Client: The target is a cupin domain-containing protein from Actinomycetota.

Target sequence: MEYEFTTGAPITEAEALAQVEALGFHGLAFDDAHDVDETLHWHEFDAVVWVISGAGSFADEHGEVTTMAPGCHLRAPAGWLHRSLAGTRARVVIGTDRPSEVWTSPINKDPADRPPELAGT

Starting nanobody sequence: EVQLVESGGGVVQPGGSLRLSCAASGFTLSESWNYWYRQAAGIERELIATIFSPTLIKYVDSVKGRFTISRDNSENTMYLQMNSLRAEDTGLYYCARQRPLGDDPDYWGQGTLVTVSS

In silico complex, binder last:
Amino acid sequence: MEYEFTTGAPITEAEALAQVEALGFHGLAFDDAHDVDETLHWHEFDAVVWVISGAGSFADEHGEVTTMAPGCHLRAPAGWLHRSLAGTRARVVIGTDRPSEVWTSPINKDPADRPPELAGT
Amino acid sequence: EVQLVESGGGVVQPGGSLRLSCAASGFTLSESWNYWYRQAAGIERELIATIFSPTLIKYVDSVKGRFTISRDNSENTMYLQMNSLRAEDTGLYYCARQRPLGDDPDYWGQGTLVTVSS
Repeated sequence: MEYEFTTGAPITEAEALAQVEALGFHGLAFDDAHDVDETLHWHEFDAVVWVISGAGSFADEHGEVTTMAPGCHLRAPAGWLHRSLAGTRARVVIGTDRPSEVWTSPINKDPADRPPELAGT
Repeated sequence: EVQLVESGGGVVQPGGSLRLSCAASGFTLSESWNYWYRQAAGIERELIATIFSPTLIKYVDSVKGRFTISRDNSENTMYLQMNSLRAEDTGLYYCARQRPLGDDPDYWGQGTLVTVSS
């Protein structure tokens, strides 16, 4: 299972929301901040993430750290194991393949609960 | 710095009404998921109302039809209108926020006391 990470020129929040809509995804814009490292988790949805301003970082299940800066975007499949790292302070646009109203709890799911069909093949 | 400050609590007779406010600073209420909880003496905090979006609001059965949650984005303030108050509504009322992609509330107010007594 793979995620895609792309760097590029900064874009505006409105441009990122338009990109999310063009994919048929459901968009959210917010300020993302982490004072402590998250634990490793996965989501039930496919997602795209654009960094509008600020910076942050995340690690994958192998501990590989990726730094996100304005103009970066991430495309992540459902089931991808990751964690956001402390010191993240970013304005982001997130697009998901289903609206947040139907997400199940917990949103940040335990790796032990990941169904086989979402584990990498 | 993230802060939530509740106000509007007081003493009211059964059948009366109160309007609680939750003023937020350090974050934008409309970009988070927001809650009202209450806590009666000697029991755990109880979630009573949730606002996920302007079109997705949820209440526990015991307050449905009597309590209304709302949000004024220009004032960055959330409200709880409480009507037809009963003695069992007595308690400390807290507002809380949960960031998008968070699982639990991460910031709480200090609470405002509501006393319903004859």

Consultant: Every structure and effect described here is computed by a predictive model, not measured.

Client: What happens with E31D and D103W in the binder?

Consultant: Binder E31, in CDR1, rests against target F30 and forms a salt bridge with R91, near the like-charged D31. Binder D103, in CDR3, lies along target P106, I107 and N108, hydrogen bonding to the backbone of I107 and N108 and to the N108 side chain. The pair is predicted to impair binding severely, and the nanobody cannot be placed reliably. Tryptophan probably cannot replace aspartate's hydrogen bonds, though shortening the acid at 31 may also matter.

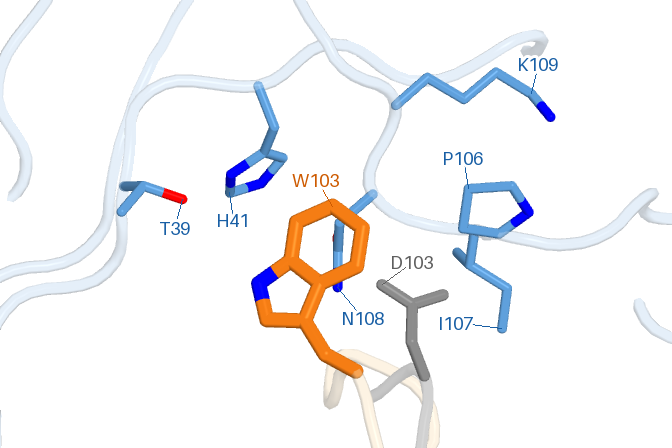
Binder D103W is overlaid on the earlier pose near target P106, I107 and N108, with the old side chain gray, the new one orange and target residues blue. Dashes in these pictures mark polar contacts in a single prediction; only those that persist from model to model count as bonds in the text.

Client: And L56W with R99L?

Consultant: Binder L56, in CDR2, leans on target E101, while binder R99, in CDR3, only grazes target D32, A33, H34 and E38. These substitutions are predicted to impair binding greatly. No dependable complex emerges. Tryptophan may be too bulky, or the acidic target patch may favor arginine's positive charge.

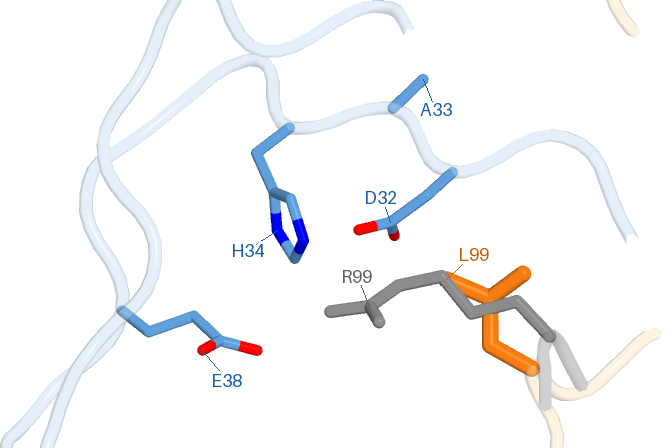
Binder R99L is overlaid on the earlier pose beside target D32, A33, H34 and E38.

Client: What about E31L and Q98L?

Consultant: Binder E31 pairs with target R91, and binder Q98, in CDR3, brushes target I107. Predicted binding is much impaired, with no trustworthy arrangement to inspect. Leucine cannot form a salt bridge, which is a plausible cost, but the substitution at 98 could contribute too.

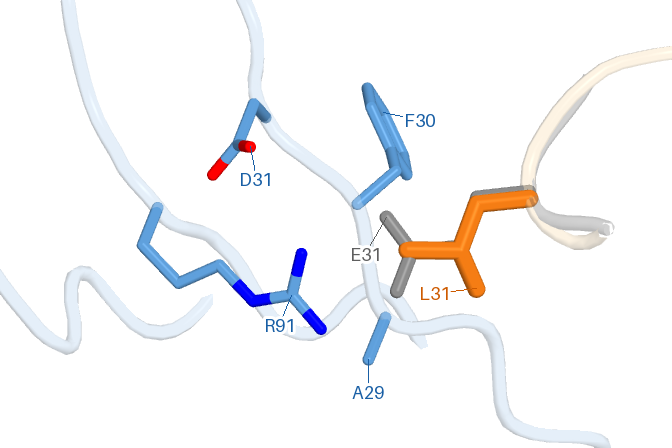
Binder E31L is superimposed on the earlier pose near target F30, D31 and R91.

Client: How do L56H and L101S fare?

Consultant: Binder L56 touches target E101. Binder L101, in CDR3, nestles against target F45, I94 and W103, and its backbone hydrogen bonds to target N108. The variant is predicted to impair binding sharply, and its placement is uncertain. Small, polar serine would probably leave that hydrophobic patch poorly covered, although histidine's share is unknown.

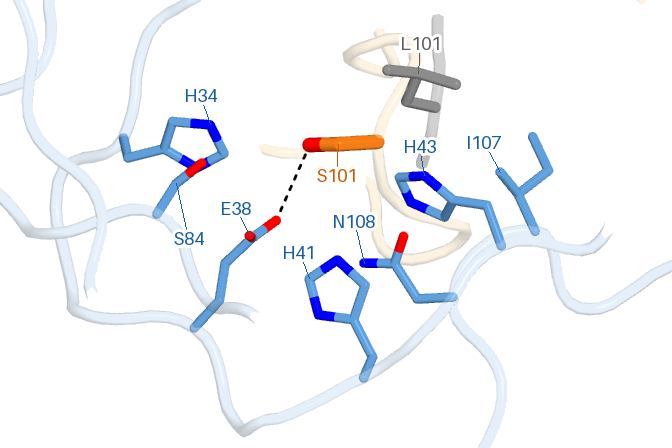
Binder L101S is shown with target H41, H43, I107 and N108.

Client: What does E31R do alone?

Consultant: It replaces the binder glutamate lying between target F30, D31 and R91, and is predicted to impair binding, though less drastically than the preceding variants. The new contacts are unresolved. A positive charge might suit target D31 but would repel R91, so the salt bridge seems the more important consideration.

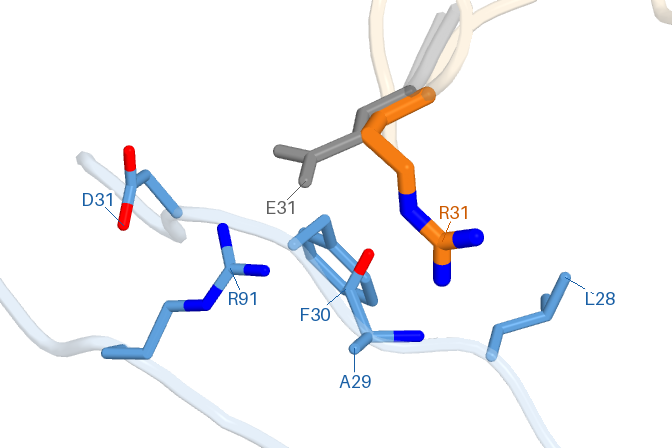
Binder E31R is overlaid on the earlier pose near target F30, D31 and R91.

Client: And R99P with D103F?

Consultant: Binder R99 skims the target strand around A33, while binder D103 hydrogen bonds to target I107 and N108. Modelled binding is heavily impaired, and no clear docking remains. Proline could distort CDR3, and phenylalanine has no polar group to take over from aspartate.

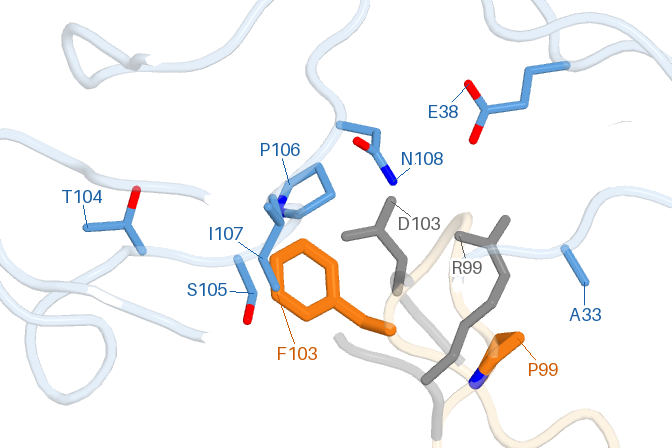
Binder R99P and D103F are superimposed on the earlier pose near target A33, E38, I107 and N108.

Client: What about E31Y and D103I?

Consultant: These replace the binder acids facing target R91 and N108, respectively. Together they are predicted to impair binding severely. The geometry is unreliable, but losing both the salt bridge and the aspartate's hydrogen bonds is a likely explanation.

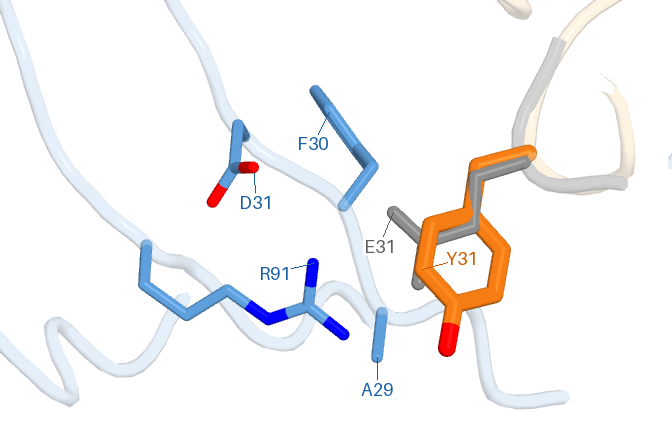
Binder E31Y is overlaid on the earlier pose beside target A29, F30, D31 and R91.

Client: How about E31D with L101D?

Consultant: Binder E31 reaches target R91, and binder L101 sits against target F45, I94 and W103. The prediction is greatly impaired binding, without a credible bound structure. Burying a carboxylate among hydrophobic residues is probably costly. E31D again has a companion, so its own effect stays unknown.

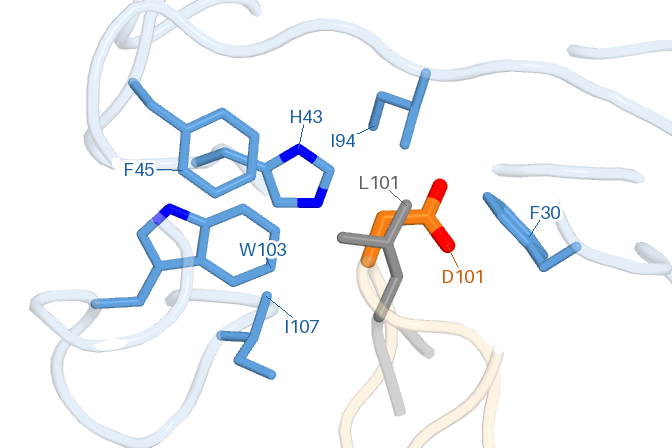
Binder L101D is shown among target F30, F45, I94 and W103.

Client: What does D103Y do by itself?

Consultant: Binder D103 fits against target P106, I107 and N108, and replacing it is predicted to impair binding greatly. Tyrosine's contacts cannot be assigned, but here the loss traces to a single position. A compact carboxylate probably accepts hydrogen bonds from the target backbone in a way that a large ring cannot.

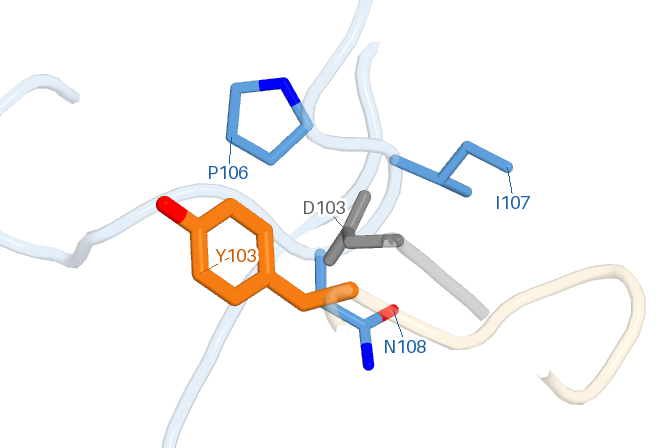
Binder D103Y is shown beside target P106, I107 and N108.

Client: And L101H with D103L?

Consultant: Binder L101 covers the patch around target I94, and binder D103 bonds to target I107 and N108. This variant is expected to impair binding badly, leaving the orientation in doubt. It puts a polar group at a hydrophobic contact and a hydrophobic group at a polar one, and either mismatch could be responsible.

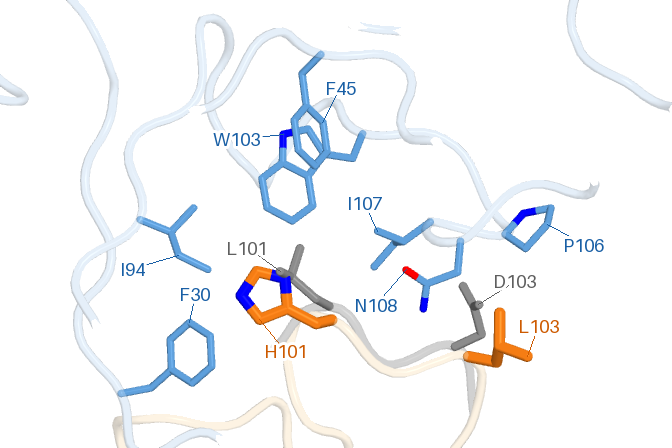
Binder L101H and D103L are overlaid on the earlier pose near target F45, I94, W103 and N108.

Client: What happens with L56K and P100L?

Consultant: In the starting sequence, still the working design, binder L56 contacts target E101 and binder P100, in CDR3, contacts target F30. The pair is predicted to improve binding and becomes the working design. Binder K56 stays against target E101 and hydrogen bonds to its backbone, while binder L100 spans target L28, F30 and W103. Elsewhere, binder F52 meets target S100 and binder L101 meets target F30, but binder W33 loses target W103. Broader hydrophobic coverage may explain the gain, though this variant cannot separate the substitutions.

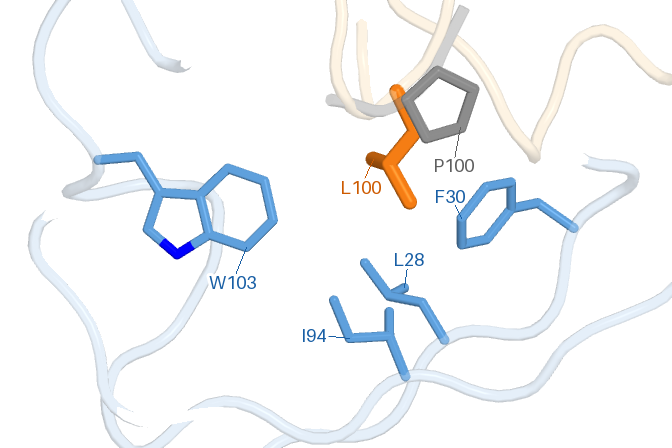
Binder P100L is shown with target L28, F30, I94 and W103.

Client: What about L100P, keeping K56?

Consultant: Binder L100 lies across target L28, F30 and W103. Restoring proline is predicted to impair binding, so leucine stays. Proline reaches only target F30, while binder K56 loses its backbone hydrogen bond and binder L101 loses target F30. Leucine appears to help through its own reach and through how its neighbors settle.

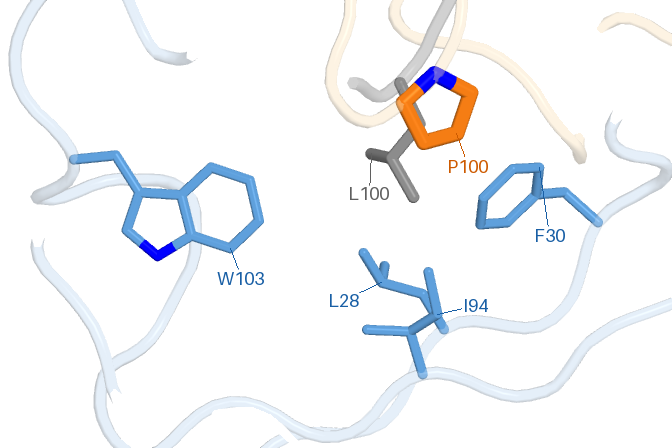
Binder L100P is shown beside target L28, F30, I94 and W103.

Client: How does W33F fare?

Consultant: Binder W33, in CDR1, now makes only glancing contact with target S100 and I107. Phenylalanine is predicted to impair binding severely, with no reliable placement. Those light contacts do not explain the loss; tryptophan may instead support the binder's own loops.

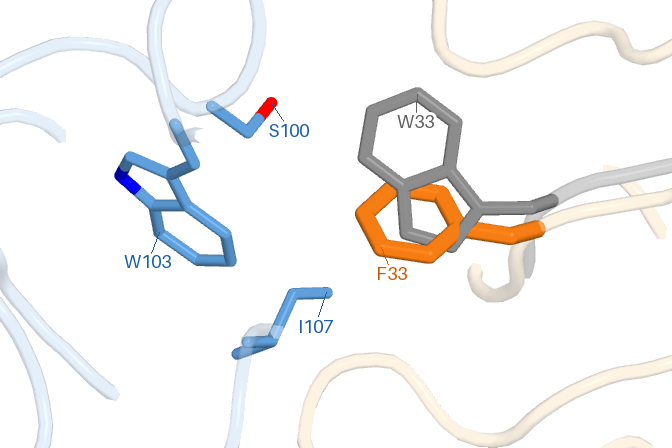
Binder W33F is shown near target S100, W103 and I107.

Client: And K56L?

Consultant: Binder K56 rests on target E101 and hydrogen bonds to its backbone. Returning to leucine is predicted to improve binding, and it is carried forward. Leucine keeps the contact without the hydrogen bond, which perhaps never repays the cost of restraining and partly desolvating lysine. The working design now differs from the start only by P100L, so that substitution accounts for the gain so far.

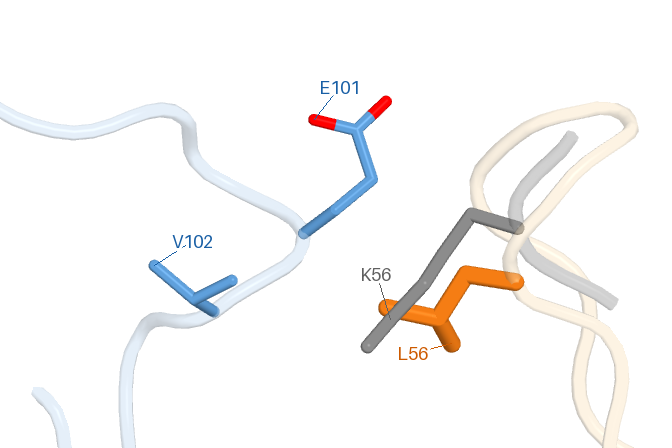
Binder K56L is shown beside target E101 and V102.

Client: What about R99W with L100F?

Consultant: Binder R99 lightly touches target D32, A33, H34 and E38, and binder L100 covers target L28, F30 and W103. Computed binding is greatly impaired, and the complex is poorly defined. The rings may crowd the interface, or losing arginine's charge may hurt; neither substitution can be blamed alone.

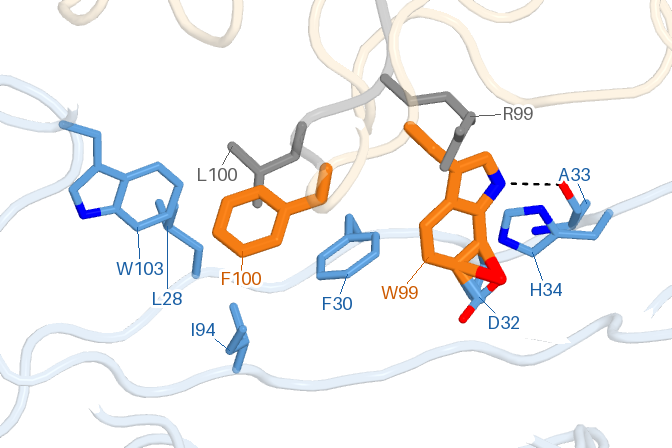
Binder R99W and L100F are shown with target L28, F30, D32, H34 and W103.

Client: How do F52H and L56Y fare?

Consultant: Both sit in the binder's CDR2, with F52 against target S100 and L56 against target E101. They are predicted to improve binding greatly, and both enter the working design. Binder H52 keeps its contact with target S100 and adds a hydrogen bond, while binder Y56 lies against target E101. Rings with polar groups plausibly suit this polar, helical stretch better than purely hydrophobic side chains, but the credit belongs to the pair.

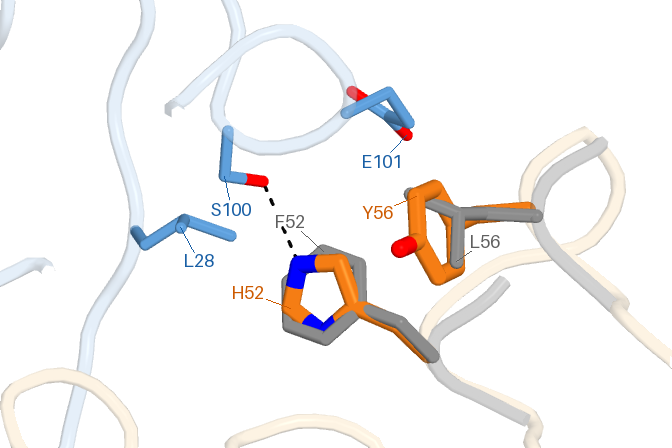
Binder F52H and L56Y are shown with target L28, S100 and E101.

Client: And H52S with L101M?

Consultant: Binder H52 hydrogen bonds to target S100. Binder L101 now contacts target F30 and W103, with its backbone still bonded to target N108. The variant is predicted to impair binding sharply, and its contacts are uncertain. Serine may be too short to reach its partner, and flexible methionine may fit less well than branched leucine.

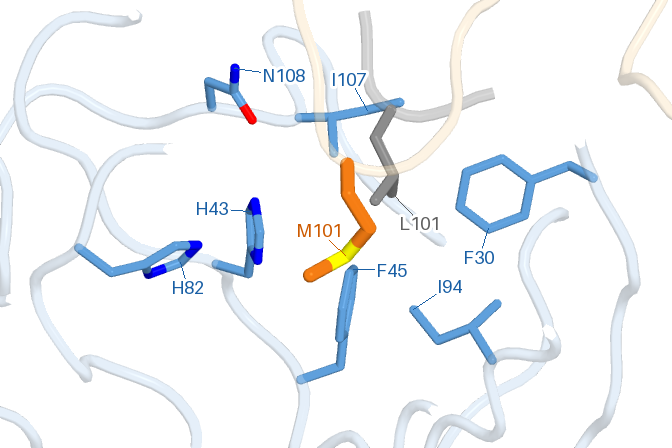
Binder L101M is shown among target F30, F45, I94 and N108.

Client: What about E31Y with S53R?

Consultant: Binder E31 touches target A29 and F30 and pairs with R91. Binder S53, in CDR2, sits against target E101 and hydrogen bonds to it. Predicted binding is severely impaired, with no convincing bound arrangement. Tyrosine gives up the salt bridge, and arginine may be too large for serine's place despite the acid nearby.

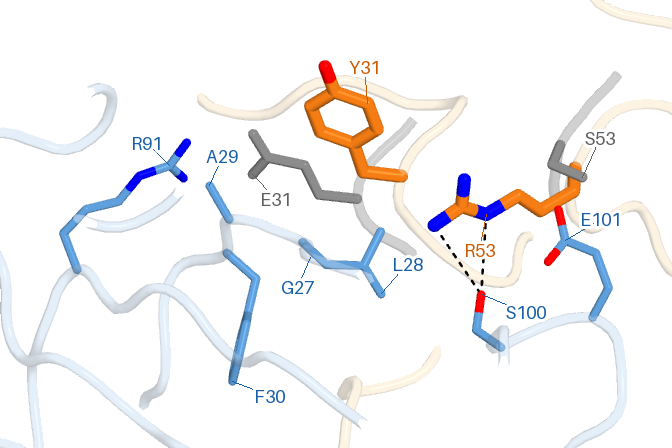
Binder E31Y and S53R are shown with target A29, F30, R91, S100 and E101.

Client: Which design ranks highest overall?

Consultant: The one carrying F52H, L56Y and P100L. Together they are predicted to improve binding greatly over the start, and the interface is modelled with confidence.

Final sequence: EVQLVESGGGVVQPGGSLRLSCAASGFTLSESWNYWYRQAAGIERELIATIHSPTYIKYVDSVKGRFTISRDNSENTMYLQMNSLRAEDTGLYYCARQRLLGDDPDYWGQGTLVTVSS

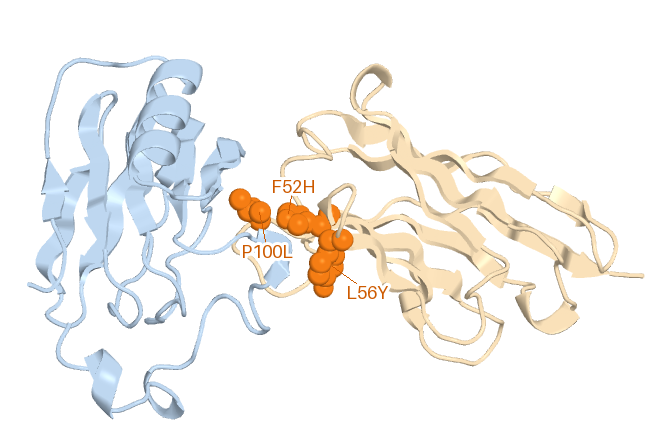
The whole complex shows the target in pale blue and the binder in pale orange, with binder H52, Y56 and L100 as orange spheres.

Client: What does this target want from a binder?

Consultant: The predictions favor a hydrophobic center with well-matched polar contacts around it. Leucines at binder 100 and 101 together cover target L28, F30 and W103. Aspartate at binder 103 hydrogen bonds to target I107 and N108, and glutamate at binder 31 pairs with target R91. Facing target S100 and E101, the favored binder combination is histidine at 52, a small serine at 53 and tyrosine at 56. Binder W33, against target I107, is worth keeping, as perhaps is binder R99, which hydrogen bonds to target H34 in the final model.

The clearest things to avoid in the binder, each supported by a single substitution, are tyrosine at 103, phenylalanine at 33, arginine at 31, proline at 100 and lysine at 56. Polar residues at 101, other hydrophobic residues at 103 and aromatic rings at 99 and 100 also look unfavorable, though those predictions come only from paired substitutions.